Tuning a minibinder against beta-transducin repeat containing protein-3

A tyrosine on a beta strand was the landmark of this site on beta-transducin repeat containing protein-3, its ring lying among hydrophobic side chains and charged loops. An 85-residue minibinder met this surface with two helices. All structures and binding effects described here were predicted by computer; none was measured in a lab.

Target sequence: MLRSSIGYDILGDEVWNTSTCEFVRTLNGHRRGIACLQYRDRLVVSGSSDNTIRLWDIECGACLRILEGHEELVRCIRFDNKRIVSGAYDGKIKVWDLQAALDPRAPAGTLCLRTLMEHTGRVFRSSLTNFK

Starting binder: GEEERAKALAKFFRNYLESTAESVENGEMDLMEALPSIETGIEALNEHPGEKGKEIKEDFLKRAIERLGFSESQIEKLKEIAEEQ

A model of the two together, with the target as the first chain:
């Protein structure tokens, strides 16, 4: 049985299998409003008023992973090659393992590495620059 | 390459706008929810300047104005955000 949700084309770019792409499109992501978004290369990471973070492949629009854990609207987000850092309206900042998040075998409970509280109770994109 | 990445990005933001507009049209999202979502898209494009990113941003804003019934003050706000590089 094949478990991989990510494949590669002959040029080395990531390719979604058809069944996975159709399933993700049917569920379609942040319908209640995307509140923050960053992209780099093929990866988009978005945060939503539904308190979730989603990882997307921009070429097919497929949702690669949903990160749950924030208890209020995710208002800002930033990522590098190793980590995602997200801030929510309740002042909490979460640090996530990007490589594990992209691995569909990684358990959801292992993805959030750290939860911090922003001193002012408000989180801006600039509040996230120190977590590179 | 860079050209293929730009085409994929343009397609992603087009789908983003269309999905937002469809959600407003079918009652799943109101304009007050849509406005920040459009602002977020523009802000993301602002962080990746360059000629292709600018083209995508301009098209995204134009389509948002055409497809969504934003007020004049809301449109002005979107234009201000687009110029914040």
């Amino acid at each position: 049985m094949l478990r991989s949700s990510i494949g590669y084309d002959i040029l080395g770019d990531e390719v979604w299998n058809t069944s996975t792409c159709e399933f993700v499109r049917t569920l379609n992501g942040h319908r209640r409003g995307i509140a923050c978004l960053q992209y780099r290369d093929r990866l988009v990471v978005s945060g939503s008023s539904d308190n979730t973070i989603r990882l997307w492949d921009i070429e097919c629009g497929a949702c690669l992973r949903i990160l749950e854990g924030h208890e209020e609207l995710v208002r800002c987000i930033r990522f590098d090659n190793k980590r995602i850092v997200s801030g929510a309206y309740d002042g909490k900042i979460k640090v996530w393992d990007l490589q594990a998040a992209l691995d569909p075998r990684a358990p959801a409970g292992t993805l959030c590495l750290r939860t911090l509280m922003e001193h002012t109770g408000r989180v801006f994109r600039s509040s996230l620059t120190n977590f590179k | 390459g860079e050209e293929e990445r730009a085409k994929a990005l343009a397609k992603f933001f087009r789908n983003y706008l269309e999905s937002t507009a469809e959600s407003v049209e079918n009652g799943e999202m109101d304009l007050m929810e849509a406005l920040p979502s459009i602002e977020t898209g523009i802000e993301a494009l602002n962080e990746h300047p360059g000629e292709k990113g600018k083209e995508i941003k301009e098209d995204f804003l134009k389509r948002a104005i055409e497809r969504l019934g934003f007020s004049e003050s809301q449109i002005e706000k979107l234009k201000e955000i687009a110029e914040e590089q």

At the start, that tyrosine, target Tyr39, was surrounded by binder Leu9 and Phe13 from helix 1, Ala44 and Leu45 from helix 2, and His48 from a loop. Each round mutated the binder's working design, meaning the best so far, and only improvements were carried forward.

Round 1. Phe13 to Pro and Glu33 to Gln sent computed binding down. Phe13 had rested against target Tyr39, and Glu33 in helix 2 had formed a salt bridge with target Arg32. The variant had no reliable pose, but a helix-breaking proline or the lost charge could each have hurt.

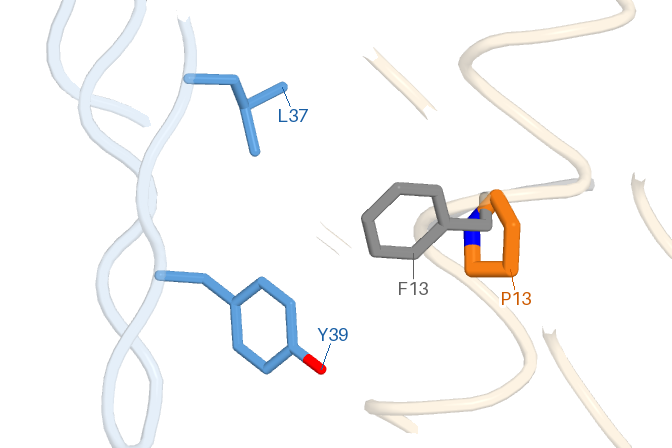
Phe13 to Pro, overlaid on the earlier pose near target Leu37 and Tyr39, with the old side chain gray, the new orange and target residues blue. Here and below, any dashes link polar atoms that lie close in one sampled model; a bond that most other predictions lack is treated as absent in the text.

Round 2. Glu28 to Lys, in the loop between the helices, and Glu47 to Ser, in helix 2, left computed binding about level. Glu28 had only grazed target Arg31 and Arg32, and Glu47 target Gln38 and Arg125. Neither replacement held a lasting contact, so apparently little was at stake.

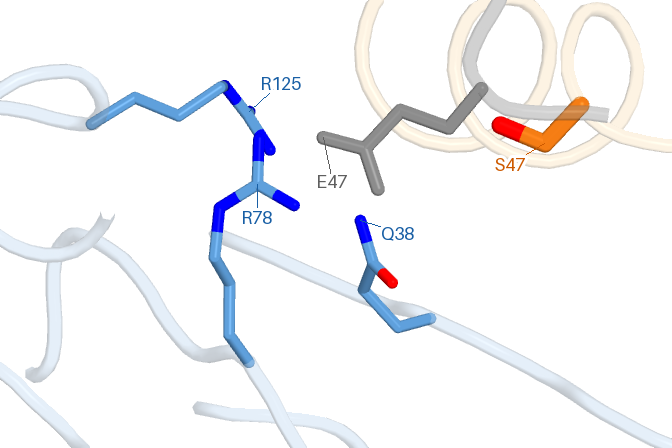
Glu47 to Ser beside target Gln38, Arg78 and Arg125.

Round 3. With Leu9 to Ile and Thr40 to Ala, computed binding went up sharply, and both were kept. Ile9 retained the packing on target Tyr39 and Ile58. In helix 2, Ala40 still touched target Cys36 but gave up threonine's packing and hydrogen bond with target Ile34. Binder Phe12, Phe13 and Asn15 gained contacts with target Leu27, Leu37 and Val24 respectively, suggesting that helix 1 settled more snugly.

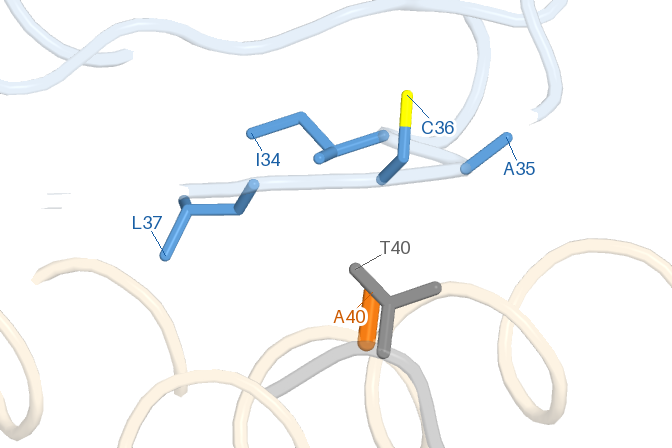
Thr40 to Ala along target Ile34, Ala35, Cys36 and Leu37.

Round 4. Ser37 to Phe, in helix 2, had a strongly negative predicted effect. The serine had hydrogen-bonded to the backbone of target Ile34, and the variant could not be placed with confidence. Phenylalanine lacks the hydroxyl and was probably too bulky so near the target's main chain.

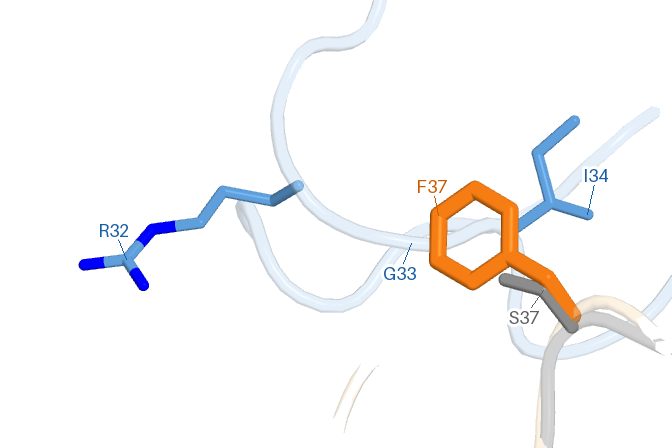
Ser37 to Phe, overlaid on the earlier pose near target Arg32, Gly33 and Ile34.

Round 5. The loop mutations Glu28 to Asn and Asp30 to Pro moved computed binding up and joined the working design. The contacts did not explain why: position 28 still brushed target Arg31, position 30 still had no steady partner, and binder Asn15 lost target Val24. Proline may have stiffened the loop.

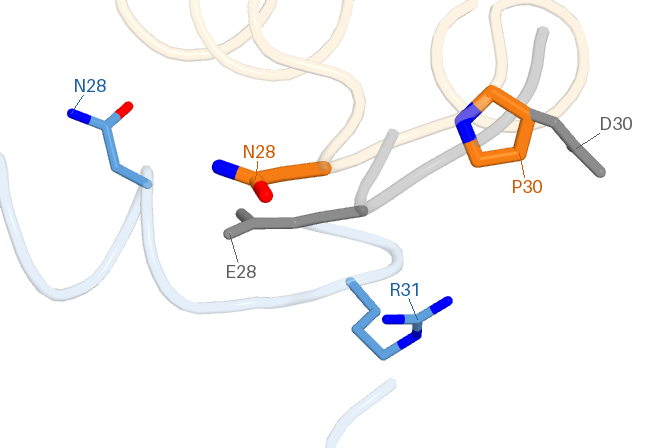
Glu28 to Asn and Asp30 to Pro near target Asn28 and Arg31.

Round 6. Phe12 to Asp and Glu22 to Asp, both in helix 1, drove computed binding far down. Phe12 had nestled against target Val44 and Ile58, whereas Glu22 had no regular contact. No dependable pose emerged, and putting a charge on that hydrophobic patch was the likelier cause.

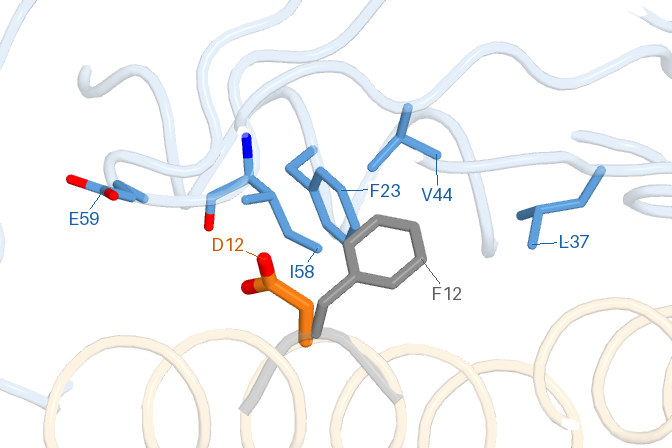
Phe12 to Asp, overlaid on the earlier pose near target Phe23, Val44 and Ile58.

Round 7. For Arg5 to Phe and His48 to Arg, the predicted effect was large and negative. In helix 1, Phe5 touched target Asp41, Arg42 and Ile58 but forfeited arginine's salt bridge to target Glu59. Arg48 stayed against target Tyr39 without histidine's hydrogen bond to its backbone. Either polar loss could have outweighed the added packing.

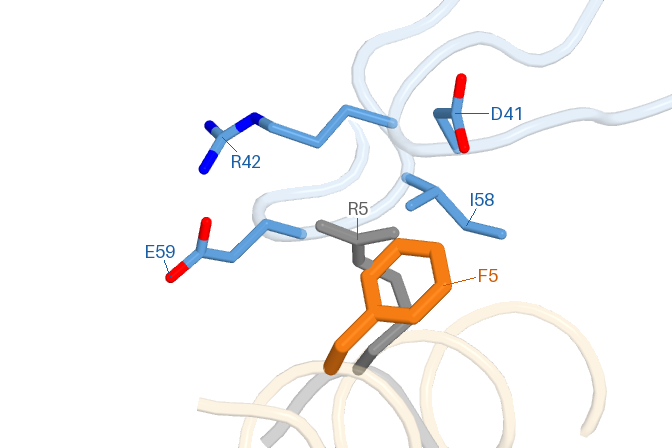
Arg5 to Phe among target Asp41, Arg42, Ile58 and Glu59.

Round 8. Pro36 to Met had a positive predicted effect and was carried forward. Where proline had made no stable contact, methionine reached from helix 2 across target Gly33, Ile34 and Ala35. Binder Glu33 gained a hydrogen bond to the target's Gly33 backbone, while binder Ser37 added a main-chain hydrogen bond, and Ala40 packing, with target Ile34. The flexible side chain seemed to fill unused space, and removing proline may also have relaxed the helix.

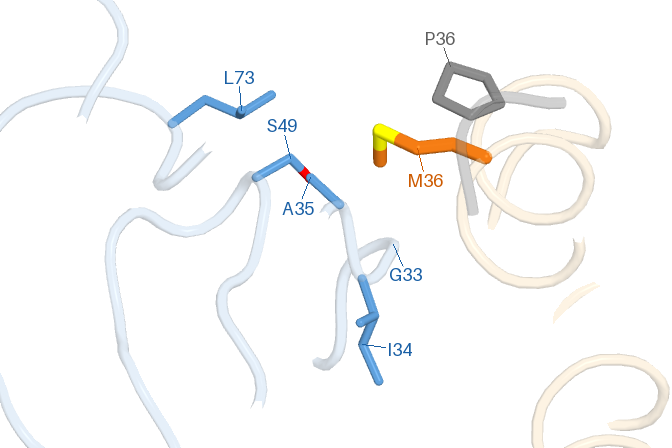
Pro36 to Met beside target Gly33, Ile34, Ala35 and Leu73.

Round 9. Ile9 to Leu and Ala44 to Ser brought computed binding down. Position 9 kept target Tyr39 and Ile58, position 44 kept target Leu37 and Tyr39, and binder Glu33 even gained a hydrogen bond to target Ser49. The contacts offered no clear reason, though a hydroxyl may have suited the nonpolar surroundings poorly.

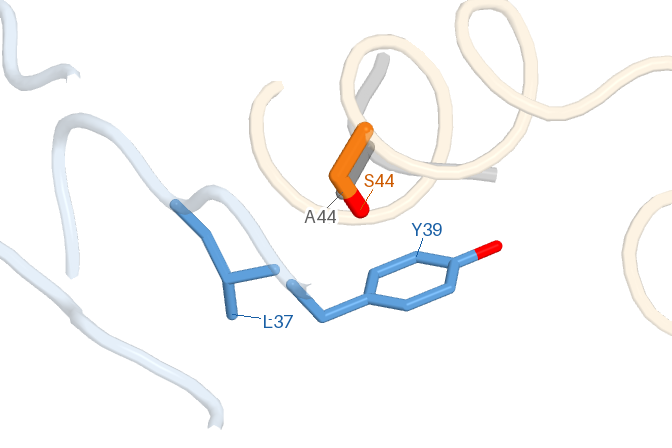
Ala44 to Ser next to target Leu37 and Tyr39.

Round 10. After Phe12 to Val and Ser23 to Arg in helix 1, computed binding went down steeply. Val12 kept target Ile58 but traded Val44 for Phe23. Position 23, previously without a steady partner, hydrogen-bonded to the backbone of target Arg31. Helix 1 gained other contacts, but binder Met36 lost its packing, and Ser37 its main-chain bond, with target Ile34, hinting at a poorer fit for helix 2.

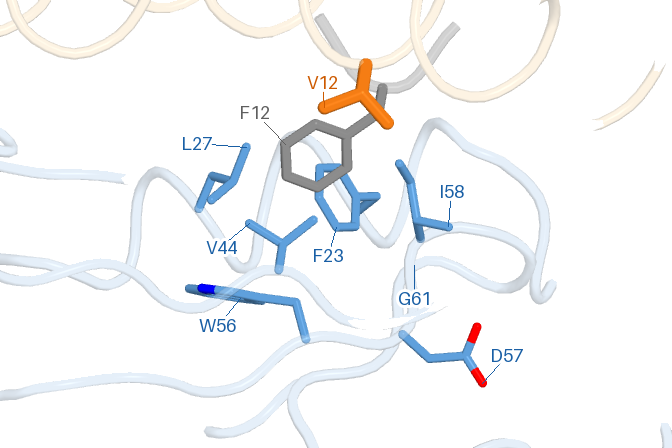
Phe12 to Val among target Phe23, Val44, Trp56 and Ile58.

Round 11. Asn28 to Ser with Met36 to Ala gave a negative predicted effect. Ser28 lost a faint touch on target Arg31, while Ala36 only skimmed target Ile34, leaving Gly33 and Ala35 behind. The Ile34 contacts that binder Ser37 and Ala40 had gained in round 8 also vanished, pointing to methionine as the more probable loss.

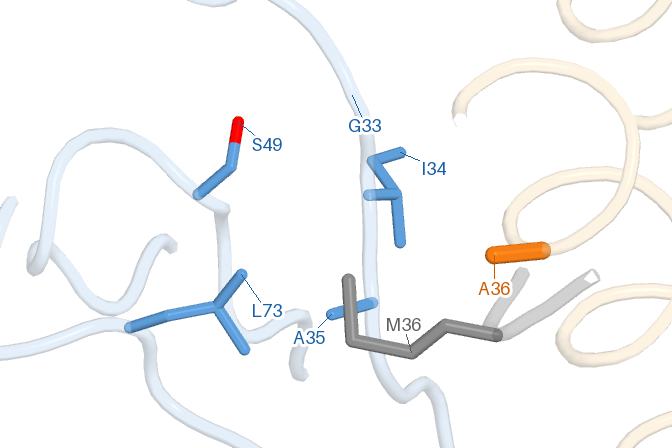
Met36 to Ala facing target Gly33, Ile34, Ala35 and Leu73.

Round 12. Arg5 to Lys and Phe13 to His pulled computed binding far down. Lys5 turned packing on target Asp41 into a salt bridge, but His13 held only target Tyr39, letting go of Leu37. Binder Leu45 also lost that tyrosine, and Ser37 its main-chain bond. The smaller, more polar ring plausibly loosened the hydrophobic cluster.

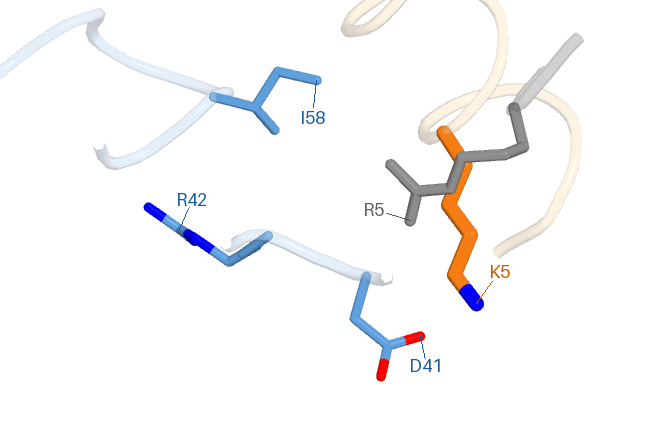
Arg5 to Lys near target Asp41, Arg42 and Ile58.

Round 13. The predicted effect of Phe12 to Leu and Ser37 to Asn was strongly negative. Phe12 had covered target Val44 and Ile58, and Ser37 had bonded to the backbone of target Ile34. With no trustworthy pose, the blame could not be divided, though even these mild swaps altered side-chain shape and reach.

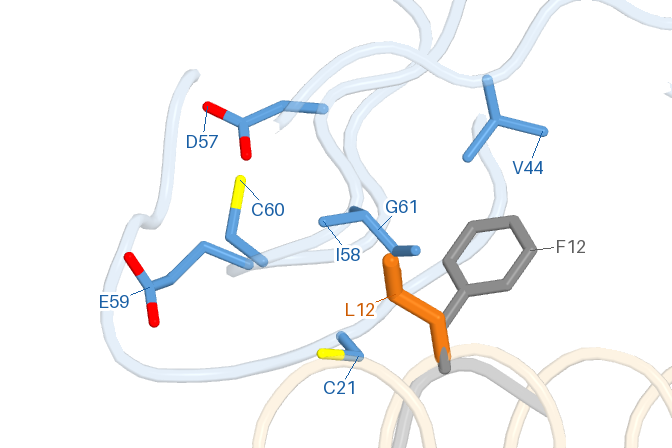
Phe12 to Leu, overlaid on the earlier pose near target Val44, Ile58 and Glu59.

Round 14. Ser19 to Asp and Ala44 to Leu sent computed binding sharply down. In helix 1, Asp19 formed a salt bridge with target Arg31 where serine had no lasting contact. Leu44 added target Gln38 to its neighbours Leu37 and Tyr39, but the binder shifted: Phe13 and Leu45 lost their packing, and His48 its hydrogen bond, with target Tyr39. Leucine may have acted as a wedge.

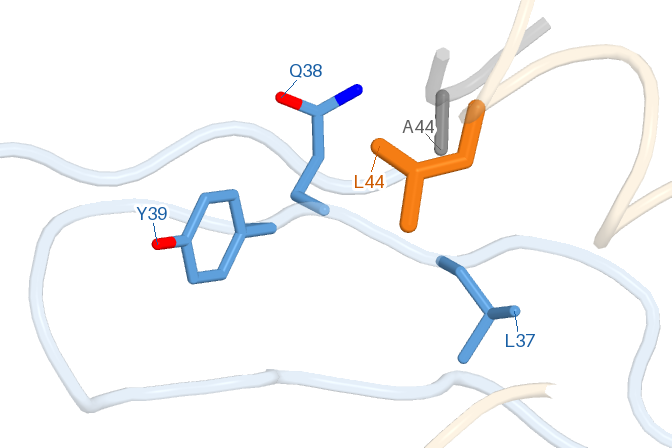
Ala44 to Leu against target Leu37, Gln38 and Tyr39.

Round 15. With Arg5 to His and Glu22 to Arg, computed binding went up, and both entered the working design. His5 kept arginine's packing on target Asp41 and hydrogen-bonded to that residue's backbone and to target Glu59. Binder Glu33 also bonded to target Ser49. Position 22 still lacked a steady partner, so histidine offered the more direct explanation, although the charge reversal could have contributed.

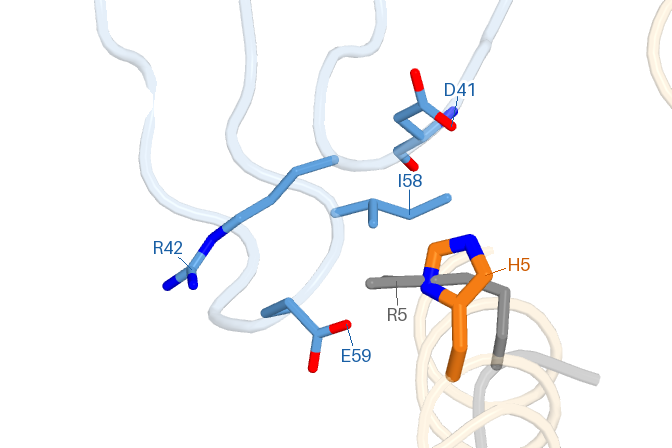
Arg5 to His beside target Asp41, Arg42, Ile58 and Glu59.

Round 16. Asn15 to Ser in helix 1 and Gly41 to Met in helix 2 had a roughly neutral predicted effect and were not kept. Position 15 exchanged a light touch on target Thr20 for packing on Phe23. Met41 grazed target Ile34 as well as Leu37, which glycine had brushed. Binder Ala40 gained target Ala35, but binder Tyr16 and Ser23 lost target Leu37 and Asn28 respectively, so the changes perhaps cancelled.

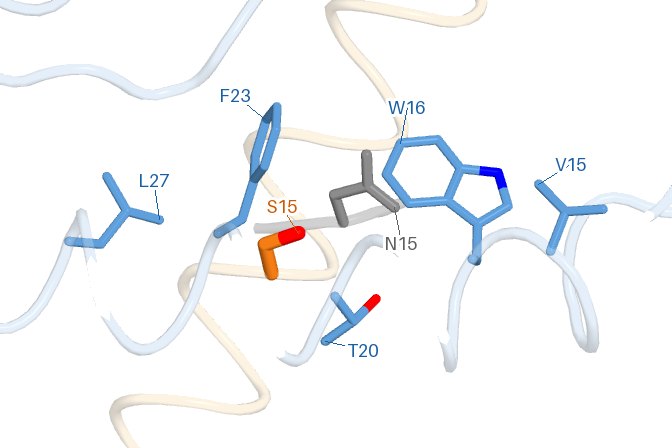
Asn15 to Ser near target Thr20, Phe23 and Leu27.

Round 17. Leu45 to Tyr and Glu47 to Pro took computed binding far down. Packing on target Tyr39 dwindled to a graze at position 45, and proline removed the salt bridge Glu47 had by then formed with target Arg125. The pose moved, costing binder Ala44 its packing and His48 its hydrogen bond with target Tyr39. Extra bulk or a kink could have distorted the end of helix 2.

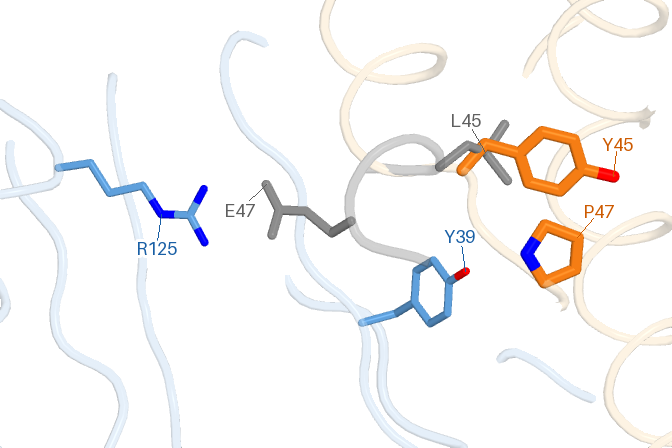
Leu45 to Tyr and Glu47 to Pro with target Tyr39 and Arg125.

Round 18. Ser37 to Met had a negative predicted effect. Methionine lay on target Gly33 and Ile34, but the hydrogen bonds to the Ile34 backbone disappeared. Binder Met36 and Ala40 lost that residue too, and Glu33 lost target Ser49. Packing here was apparently no substitute for a small hydrogen-bonding side chain.

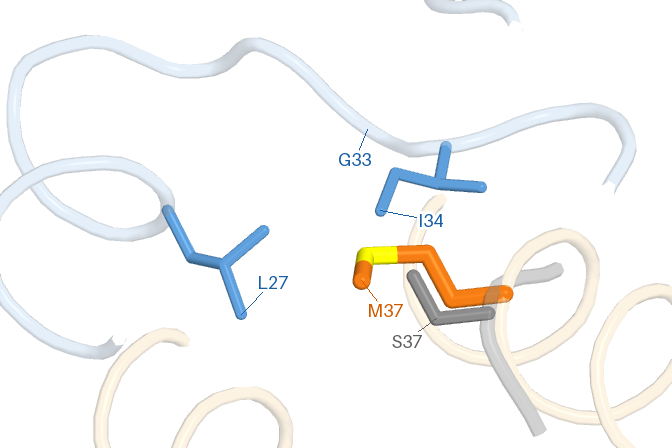
Ser37 to Met near target Leu27, Gly33 and Ile34.

The best design overall came from round 15, with computed binding far above the start. It carried Arg5 to His, Leu9 to Ile, Glu22 to Arg, Glu28 to Asn, Asp30 to Pro, Pro36 to Met and Thr40 to Ala.

Final binder: GEEEHAKAIAKFFRNYLESTARSVENGNMPLMEALMSIEAGIEALNEHPGEKGKEIKEDFLKRAIERLGFSESQIEKLKEIAEEQ

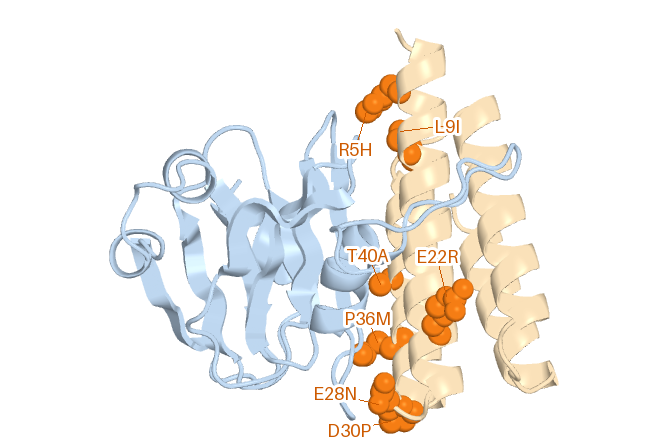
The final complex, with the target pale blue, the binder pale orange and side chains that differ from the start as orange spheres.

The predictions favored a close hydrophobic collar around target Tyr39, built from binder Ile9, Phe13, a small Ala44 and Leu45, with His48 bonding to the tyrosine's backbone. They also favored aromatic Phe12 against target Val44, Trp56 and Ile58; every variant that replaced it fared far worse, though always alongside another mutation. The cleanest evidence lay around target Ile34, where single mutations supported a long, nonpolar Met36 and a small, hydrogen-bonding Ser37 on the binder, beside a compact Ala40. At the edges, the best model paired binder His5 with target Asp41 and Glu59, and binder Glu43 and Glu47 with target Arg125.

The predictions argued against bulk at binder position 37 and, less certainly because the mutations came in pairs, against bulk at 44 or 45, smaller or polar residues at 12 and 13, and prolines in the contacting helices. They favored preserving hydrophobic packing and hydrogen bonds to the target's backbone over trading them for a new salt bridge.